The starting design is a 90-residue helical minibinder directed against a pseudouridine synthase from a Thermoprotei archaeon. Nothing here has been tested at the bench: all structures and all effects on binding are model predictions.

Target sequence: MKCVEATDSDRDFLRMLLDYNLVPGAGNALDYFDTLELCFSETTAKLRYVKSEWGTIMTIRAGDMHVIPRIPLALTLQRIVPHPKLRVVVADEIADDIPEGGTVFSRHIIEIDSELRAGDEALLVNEHDRLIGVVTLRLSPQEILFFTQGAAGILRERIKKVTK

Starting binder sequence: MTQKEYKELAEELSEWAIAELIKDDDEEQKETLRELTRNIFLGLSIFGLPVSLEQGKELIKEAVEKSLSVDEAVEIIFKQNGGSPNGRNR

Structure prediction before any mutation:
Amino acid sequence: MKCVEATDSDRDFLRMLLDYNLVPGAGNALDYFDTLELCFSETTAKLRYVKSEWGTIMTIRAGDMHVIPRIPLALTLQRIVPHPKLRVVVADEIADDIPEGGTVFSRHIIEIDSELRAGDEALLVNEHDRLIGVVTLRLSPQEILFFTQGAAGILRERIKKVTK
Amino acid sequence: MTQKEYKELAEELSEWAIAELIKDDDEEQKETLRELTRNIFLGLSIFGLPVSLEQGKELIKEAVEKSLSVDEAVEIIFKQNGGSPNGRNR
């Protein structure tokens, strides 16, 4: 990877990208990061990651510029995007049981932002709006609510806890 | 506190916490603790909640002992700082 400091124009582009990929206003999350670097594949020269002083905040699928938020960005989005926007809400009882890379099942989802679509990235939260991680939806909200036997999405990255 | 100050404190506390709380040579648990500490301090910075080194040590100990989420850890400092990140509200 070759990383370069983001210009003001790069920041404007990233704001627009977040607003488009996630929800209007999501680009304001970038105001919480003092430094941003754009990181390019040395093989393809395509933009792959954006890094901040807190680590990688998003990965980017170069073909369609699809954004996958990482935990630092997700924590910021949770602050600035009002509930229930961008949220997938799971029952408190299973919140700690879903591993990274694991399936989020429809039967465990108790509320979901109705404007999400299959393929969207969302904030997985518990019943108290406490961030669990970033989920990629496989089903739409309507499919999730009607088909309780479905794999609703995949937990891409989660906040981890130290085990004793 | 500035973003730089939060980040530096998180780094210092990560290494202190590893030495204090991770008894095994378990690199996975060490890295998890680094990530948890970073995430908690990012949360504190997002809410603008100042935190001392000593408050940070106690916070990380409690977060590990009680398996706190990032949000739960931030709430502890929020309450200690008088209940409002936005100001005079004390």
């Amino acid at each position: 990877m070759k990383c370069v400091e983001a210009t003001d124009s790069d920041r404007d582009f990233l704001r627009m990208l977040l607003d488009y990929n996630l929800v209007p206003g999501a680009g304001n999350a970038l105001d919480y990061f003092d430094t941003l670097e754009l990181c390019f594949s040395e093989t393809t020269a395509k933009l792959r990651y954006v890094k901040s002083e807190w680590g990688t905040i998003m990965t980017i699928r170069a073909g369609d510029m699809h954004v996958i938020p990482r935990i630092p960005l997700a924590l910021t989005l949770q602050r600035i995007v009002p509930h229930p926007k961008l949220r997938v809400v799971v029952a408190d009882e299973i919140a700690d049981d879903i591993p990274e890379g694991g399936t989020v099942f429809s039967r465990h989802i108790i509320e979901i932002d109705s404007e999400l679509r299959a393929g969207d990235e969302a904030l997985l939260v518990n019943e108290h709006d406490r961030l669990i991680g970033v989920v990629t939806l496989r089903l739409s909200p309507q499919e999730i609510l009607f088909f309780t036997q479905g794999a609703a999405g995949i937990l891409r990255e989660r906040i981890k806890k130290v085990t004793k | 506190m500035t973003q730089k100050e939060y980040k530096e404190l998180a780094e210092e506390l990560s290494e202190w916490a590893i030495a204090e709380l991770i008894k095994d040579d378990d690199e996975e648990q060490k890295e998890t603790l680094r990530e948890l500490t970073r995430n908690i301090f990012l949360g504190l910075s997002i809410f603008g909640l100042p935190v001392s080194l000593e408050q940070g040590k106690e916070l990380i100990k409690e977060a590990v002992e009680k398996s706190l989420s990032v949000d739960e850890a931030v709430e502890i400092i929020f309450k200690q700082n008088g209940g409002s990140p936005n100001g005079r509200n004390r």

The binder's second helix runs across the site, placing Phe41, Leu42 and Ile46 against a surface formed by target Tyr32, Trp54, Pro72, Leu75, Thr76 and Arg79. Its first helix contacts target Trp54 and nearby residues through Gln3, Tyr6 and Lys7. Binder Gln29, Thr32, Leu33, Glu35, Val64 and Ser67 meet the target's C-terminal stretch, Lys160 to Thr163, while Asp71, Glu72 and Glu75 of the fourth helix gather around target Arg130.

Each variant is compared with the parent sequence, meaning the best design up to that point.

## Variant 1: I46R and E75Q

The likely effect of I46R with E75Q is that binding gets much weaker. Binder Ile46 packs against target Tyr32, Leu75, Thr76 and Arg79. Arginine adds hydrogen bonds to Tyr32 and Thr76 but leaves Leu75 and brings a positive charge beside Arg79. Binder Gln75 gives up the salt bridge to target Arg130. Either mutation could be responsible, and both are discarded.

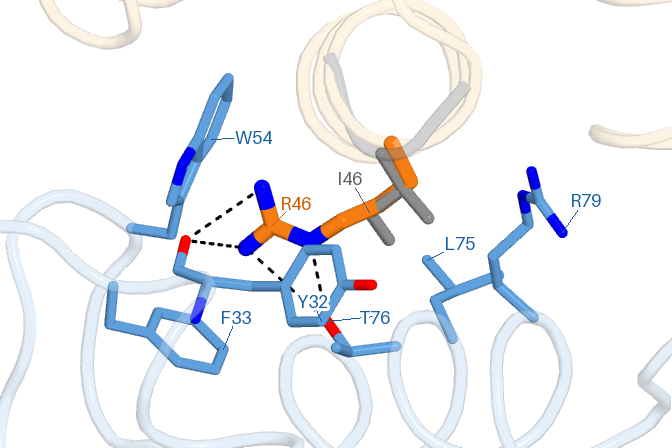
I46R near target Tyr32, Leu75, Thr76 and Arg79, with the old side chain in gray, the new one in orange and target residues in blue. These views use one predicted model apiece and draw its polar contacts as dashes; the text goes by what most predictions agree on, which may be fewer bonds.

## Variant 2: Q29E

With Q29E in place, predicted binding is weaker than for the parent sequence. Binder Gln29 hydrogen-bonds to the backbone of target Thr163, whereas glutamate only rests against Val162. Loss of the amide's hydrogen-bond donor may be the cause, although the binder's fourth helix also loses contacts. Gln29 stays.

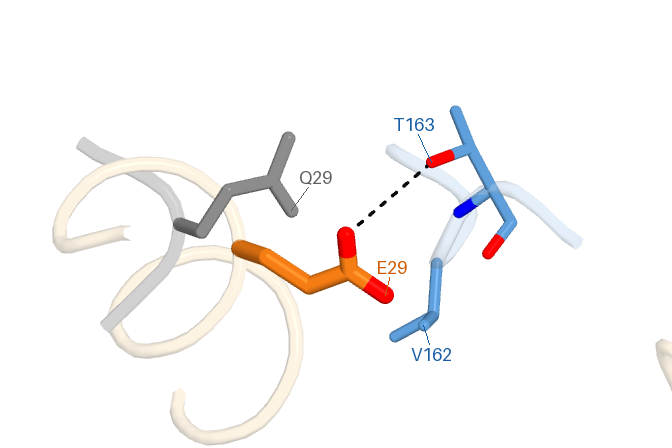
Q29E beside target Val162 and Thr163.

## Variant 3: Q3N

The model output for Q3N is improved binding to the target. Like glutamine, binder Asn3 hydrogen-bonds to the backbone of target Tyr32 and packs against Asp34, but its other hydrogen bond moves from target Trp54 to Glu53. The shorter amide may fit this polar spot more comfortably. This variant becomes the parent sequence.

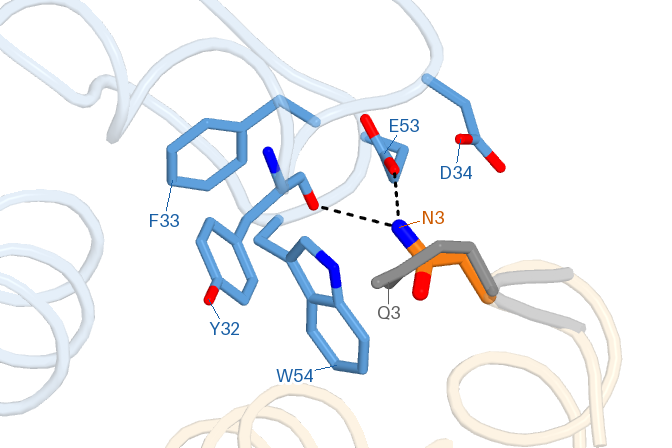
Q3N among target Tyr32, Asp34, Glu53 and Trp54.

## Variant 4: D71S

In the presence of D71S, modelled binding appears unaffected. Binder Asp71 hydrogen-bonds to target Gln78 and the Leu131 backbone and lies against Arg130, and serine keeps only the Arg130 contact. Those hydrogen bonds may be dispensable, or offset by new ones from binder Asn3 and Arg38 to target Trp54. The mutation is not kept.

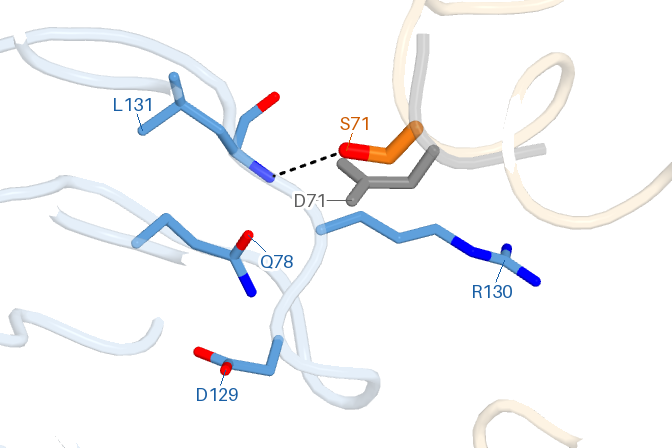
D71S near target Gln78, Arg130 and Leu131.

## Variant 5: E35Y and D71K

Once E35Y and D71K are made, the predicted interaction is severely undermined. Binder Tyr35 touches target Lys160 without the former salt bridge. Binder Lys71 trades the hydrogen bonds to target Gln78 and Leu131 for one to the His128 backbone, and binder Glu75 loses its salt bridge to target Arg130. A positive charge beside Arg130 is a plausible cause, but is not tested alone. Both mutations are dropped.

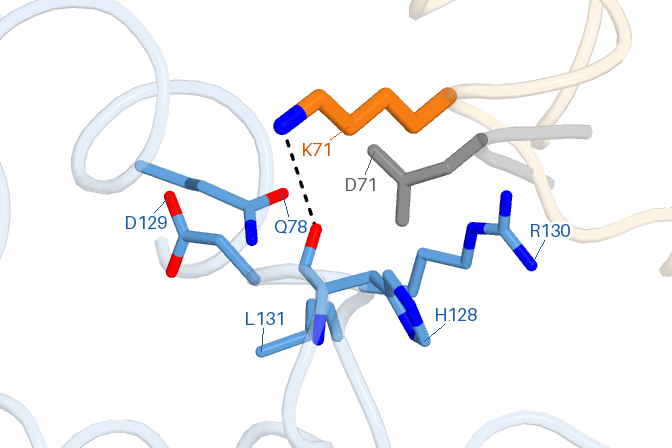
D71K near target Gln78, His128, Arg130 and Leu131.

## Variant 6: D71E

D71E is likely to make binding neither stronger nor weaker. Binder Glu71 still meets target Arg130 and the Leu131 backbone, though no longer Gln78. Binder Glu75 again loses its salt bridge, here with no apparent net cost. Position 71 seems to accept either acid or a small neutral residue, and Asp71 remains.

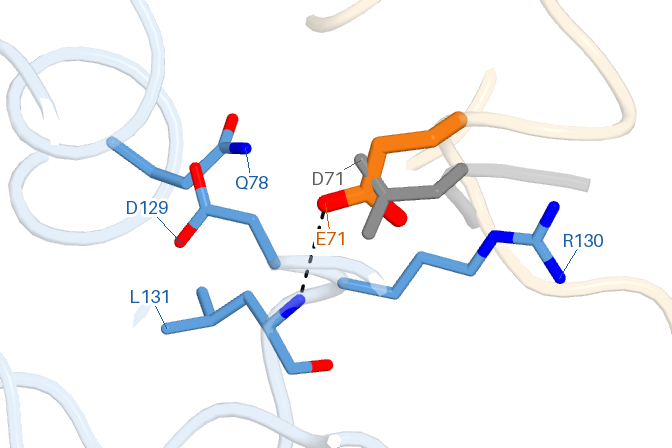
D71E near target Gln78, Arg130 and Leu131.

## Variant 7: F47V

With F47V in place, computed binding is about the same as for the parent sequence. Valine packs against target Arg79 as phenylalanine does, and binder Asp71 gains a salt bridge to that arginine. An aromatic ring therefore seems unnecessary at binder position 47. The parent sequence is unchanged.

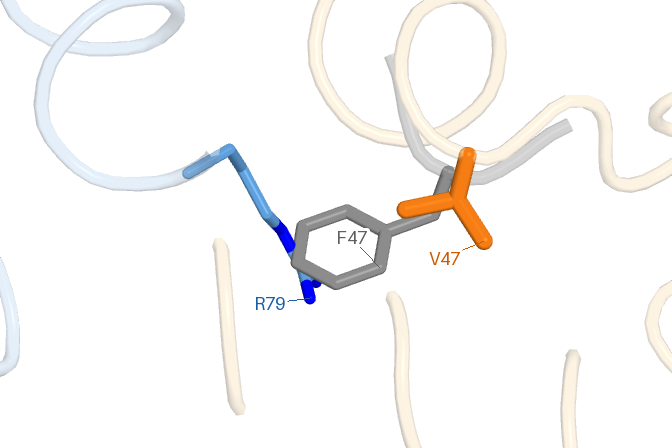
F47V beside target Arg79.

## Variant 8: N89E

For N89E, the model gives unaltered binding. Asn89, in the binder's C-terminal tail, only grazes target Arg79. Glutamate could in principle pair with that arginine but forms no lasting contact, and it is not adopted.

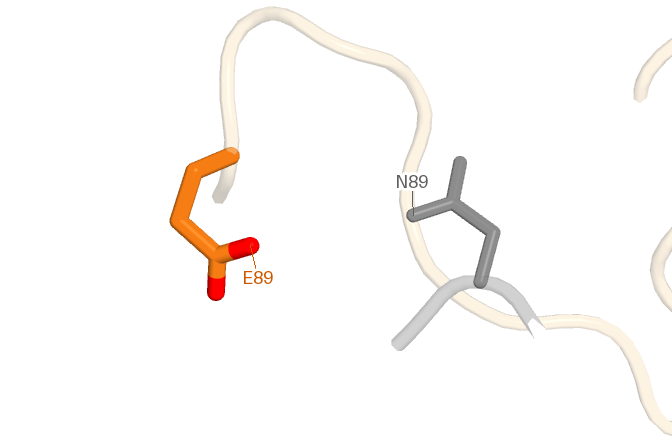
N89E with the old binder laid onto the new pose and no target residue close enough to be drawn.

## Variant 9: I46L

In the presence of I46L, predicted binding appears unchanged. Binder Leu46 preserves the packing against target Tyr32, Leu75, Thr76 and Arg79 and adds a backbone hydrogen bond to Arg79. The site apparently accommodates either branched hydrophobic side chain. Ile46 is retained.

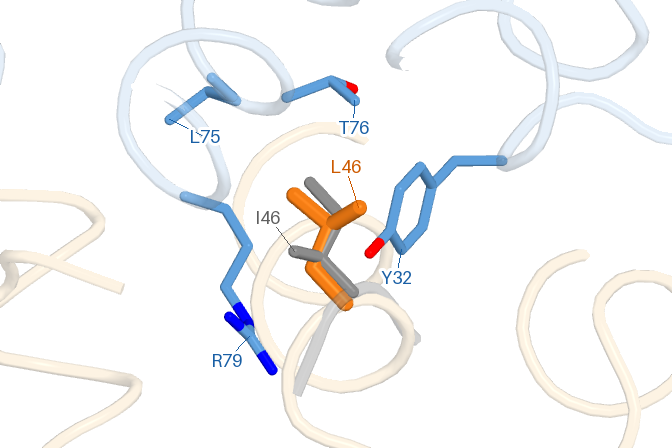
I46L against target Tyr32, Leu75, Thr76 and Arg79.

## Variant 10: K7A and S67D

Once K7A and S67D are made, the modelled interaction is undermined. Binder Ala7 keeps contact with target Trp54 but loses Glu53. Binder Asp67 replaces a backbone hydrogen bond to target Lys161 with a salt bridge, yet also sits near target Asp96. Repulsion between the two acids may outweigh the new ion pair, although the mutations are not separated. Neither is kept.

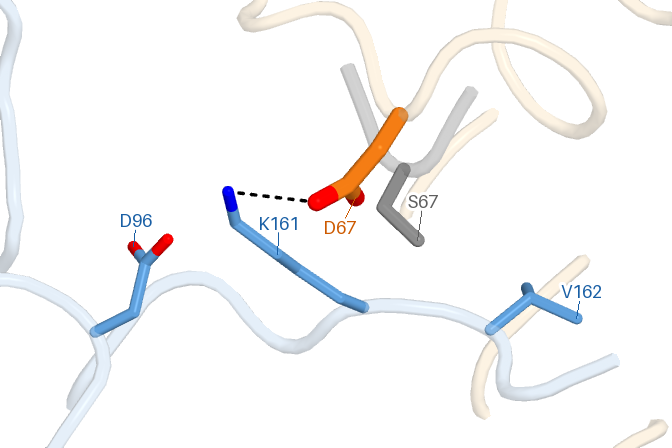
S67D near target Asp96, Lys161 and Val162.

## Variant 11: N3Y

The likely effect of N3Y is that binding gets much weaker. Binder Tyr3 lies against target Tyr32 and Asp34 but forms neither the Tyr32 backbone hydrogen bond nor the one to Glu53. Binder Leu42 and Val70 also lose contact with target Leu75, suggesting that the bulky ring disturbs how the binder sits. Asn3 stays.

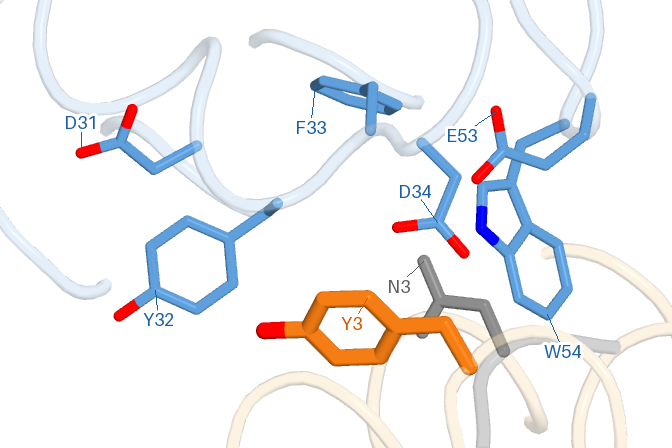
N3Y among target Tyr32, Asp34, Glu53 and Trp54.

## Variant 12: S45Y and F47Y

With S45Y and F47Y in place, predicted binding is stronger than for the parent sequence. Binder Ser45 scarcely reaches target Trp54, whereas Tyr45 packs against both Trp54 and Tyr32 and hydrogen-bonds to the Tyr32 backbone. Binder Tyr47 keeps the contact with target Arg79, and binder Asn3 shifts its hydrogen bonding from target Tyr32 to Asp34 and Trp54.

The added aromatic packing is a plausible source of the gain, but neither mutation is tested alone. Both enter the parent sequence.

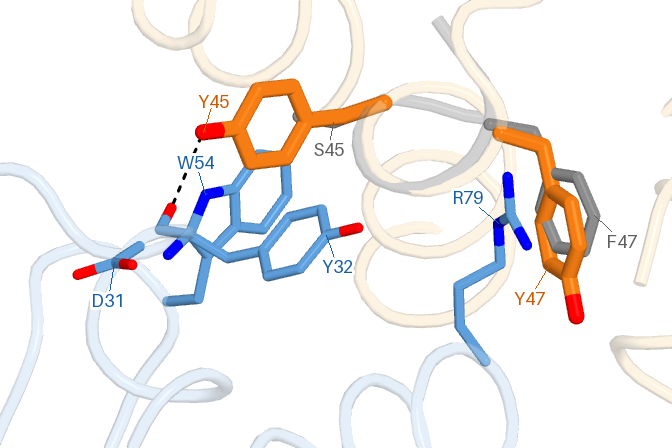
S45Y and F47Y near target Tyr32, Trp54 and Arg79.

## Variant 13: R90K

The model output for R90K is unaltered binding. The binder's terminal Arg90 touches target Asp129 and hydrogen-bonds to its backbone, while lysine finds no stable partner. As with N89E, the tail appears to contribute little. Arg90 remains.

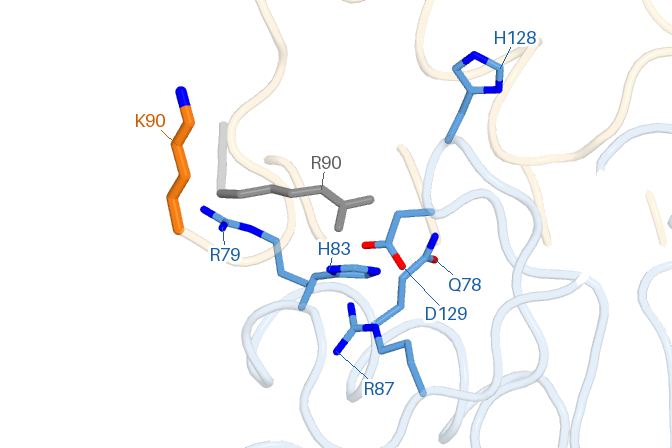
R90K near target Arg79, His128 and Asp129.

## Variant 14: L42M

In the presence of L42M, computed binding appears unaffected. Binder Met42 maintains leucine's contacts with target Trp54, Pro72 and Leu75 and also reaches Phe33. Both side chains seem to satisfy this hydrophobic patch, and the extra reach brings no evident gain. Leu42 stays.

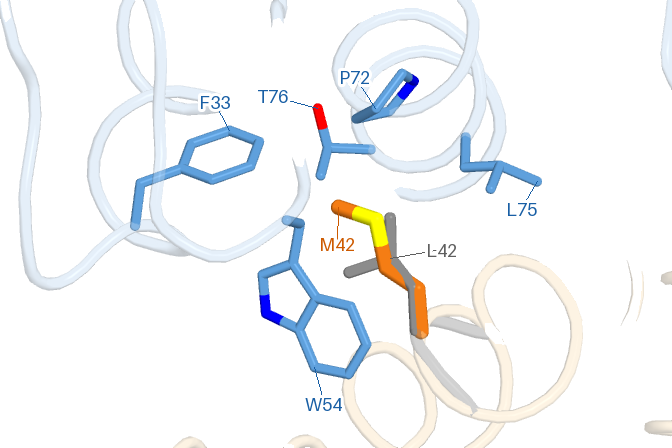
L42M against target Phe33, Trp54, Pro72 and Leu75.

## Variant 15: R38Q

Once R38Q is made, the predicted interaction is preserved. Binder Arg38 lies against target Trp54 and hydrogen-bonds to its backbone, while glutamine only brushes it. Binder Ala10 now contacts Trp54, which may compensate. The mutation is not carried forward.

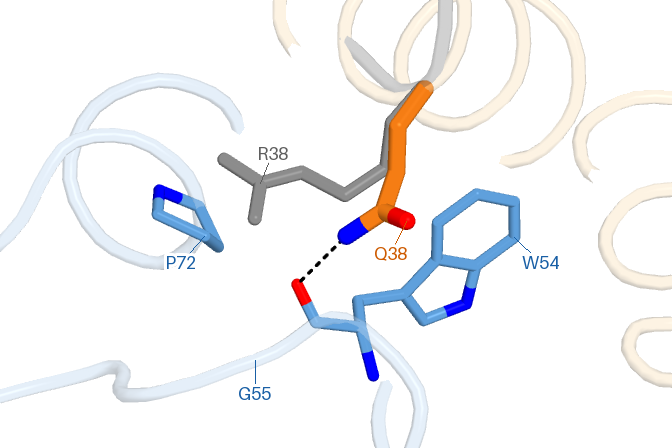
R38Q near target Trp54, Gly55 and Pro72.

## Variant 16: K7Y

K7Y is expected to make binding neither stronger nor weaker. Binder Tyr7 packs against target Glu53 and Trp54 just as lysine does, so a positive charge does not appear necessary here despite the neighboring acid. Lys7 is retained.

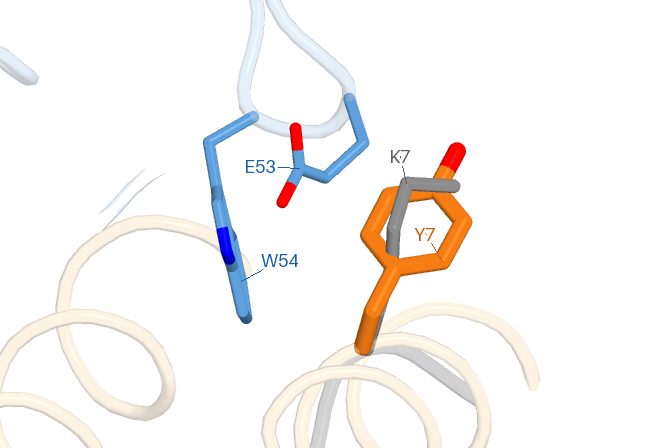
K7Y beside target Glu53 and Trp54.

## Variant 17: E35N and S69D

With E35N and S69D in place, modelled binding is about the same as for the parent sequence. Binder Asn35 gives up the salt bridge to target Lys160 but also removes a like charge near target Glu157, and these effects may cancel. Binder Asp69, like serine, stays at the fringe, only skimming target Arg130, Ile159 and Lys161. Neither mutation is adopted.

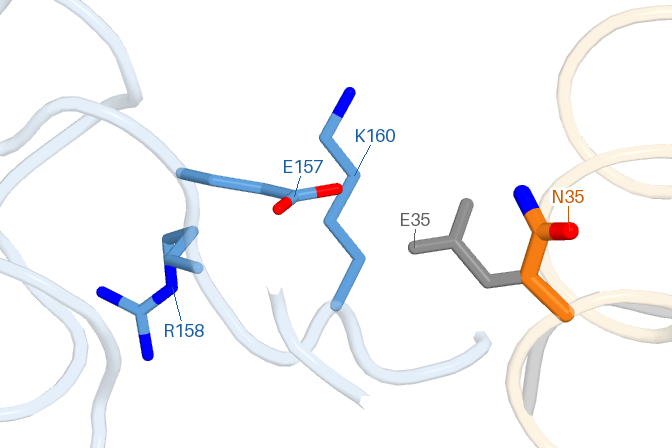
E35N near target Glu157, Arg158 and Lys160.

## Variant 18: K7G and E35D

For K7G with E35D, the model gives unaltered binding. Binder Gly7 loses target Glu53 and hardly reaches Trp54, and the shorter Asp35 makes no persistent target contact. Both positions thus appear permissive, which points indirectly to S67D in variant 10 and D71K in variant 5 as the likelier liabilities. The parent sequence stands.

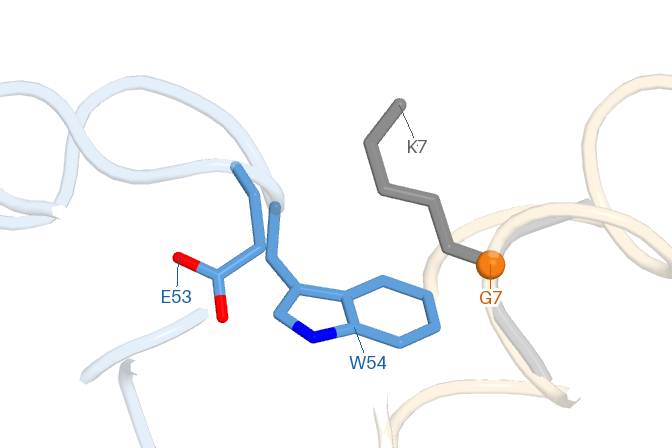
K7G beside target Glu53 and Trp54.

## Resulting design and target preferences

The best design is variant 12, which carries Q3N, S45Y and F47Y. It is predicted to bind better than the starting design, and its interface is modelled with confidence.

Final binder sequence: MTNKEYKELAEELSEWAIAELIKDDDEEQKETLRELTRNIFLGLYIYGLPVSLEQGKELIKEAVEKSLSVDEAVEIIFKQNGGSPNGRNR

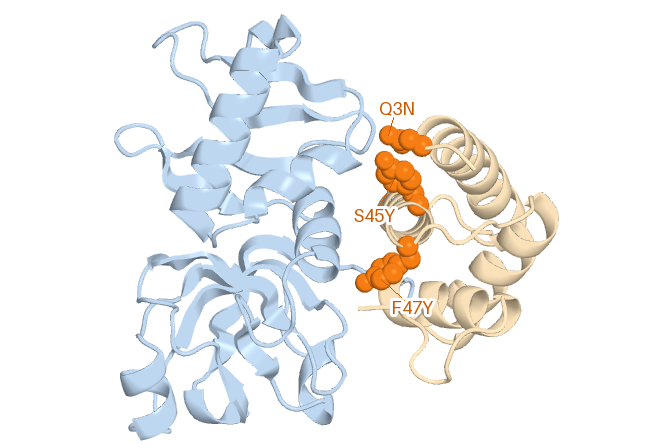
The final complex, with the target in pale blue, the binder in pale orange and side chains that differ from the start as orange spheres.

The predictions favor a hydrophobic and aromatic face on the binder's second helix, covering target Tyr32, Trp54, Pro72 and Leu75. Leucine or methionine suits binder position 42, and isoleucine or leucine suits position 46. Tyrosines at 45 and 47 are favored as a pair, with Tyr45 supplying the new contacts. Binder Tyr6 and Phe41 also contact target Trp54, but are never varied.

At the edges, the predictions favor neutral amides: asparagine at binder position 3, beside target Asp34, Glu53 and Trp54, and glutamine at 29, against the target's Thr163 backbone. Near target Arg130, binder position 71 accepts aspartate, glutamate or serine. Binder positions 7, 35, 38, 69, 89 and 90 tolerate substitutions without predicted gain.

The clearest mutations to avoid are tyrosine at binder position 3 and glutamate at 29. Evidence from paired mutations, which is less certain, also argues against placing like charges together, as with binder Arg46 beside target Arg79, binder Lys71 beside target Arg130, and binder Asp67 beside target Asp96.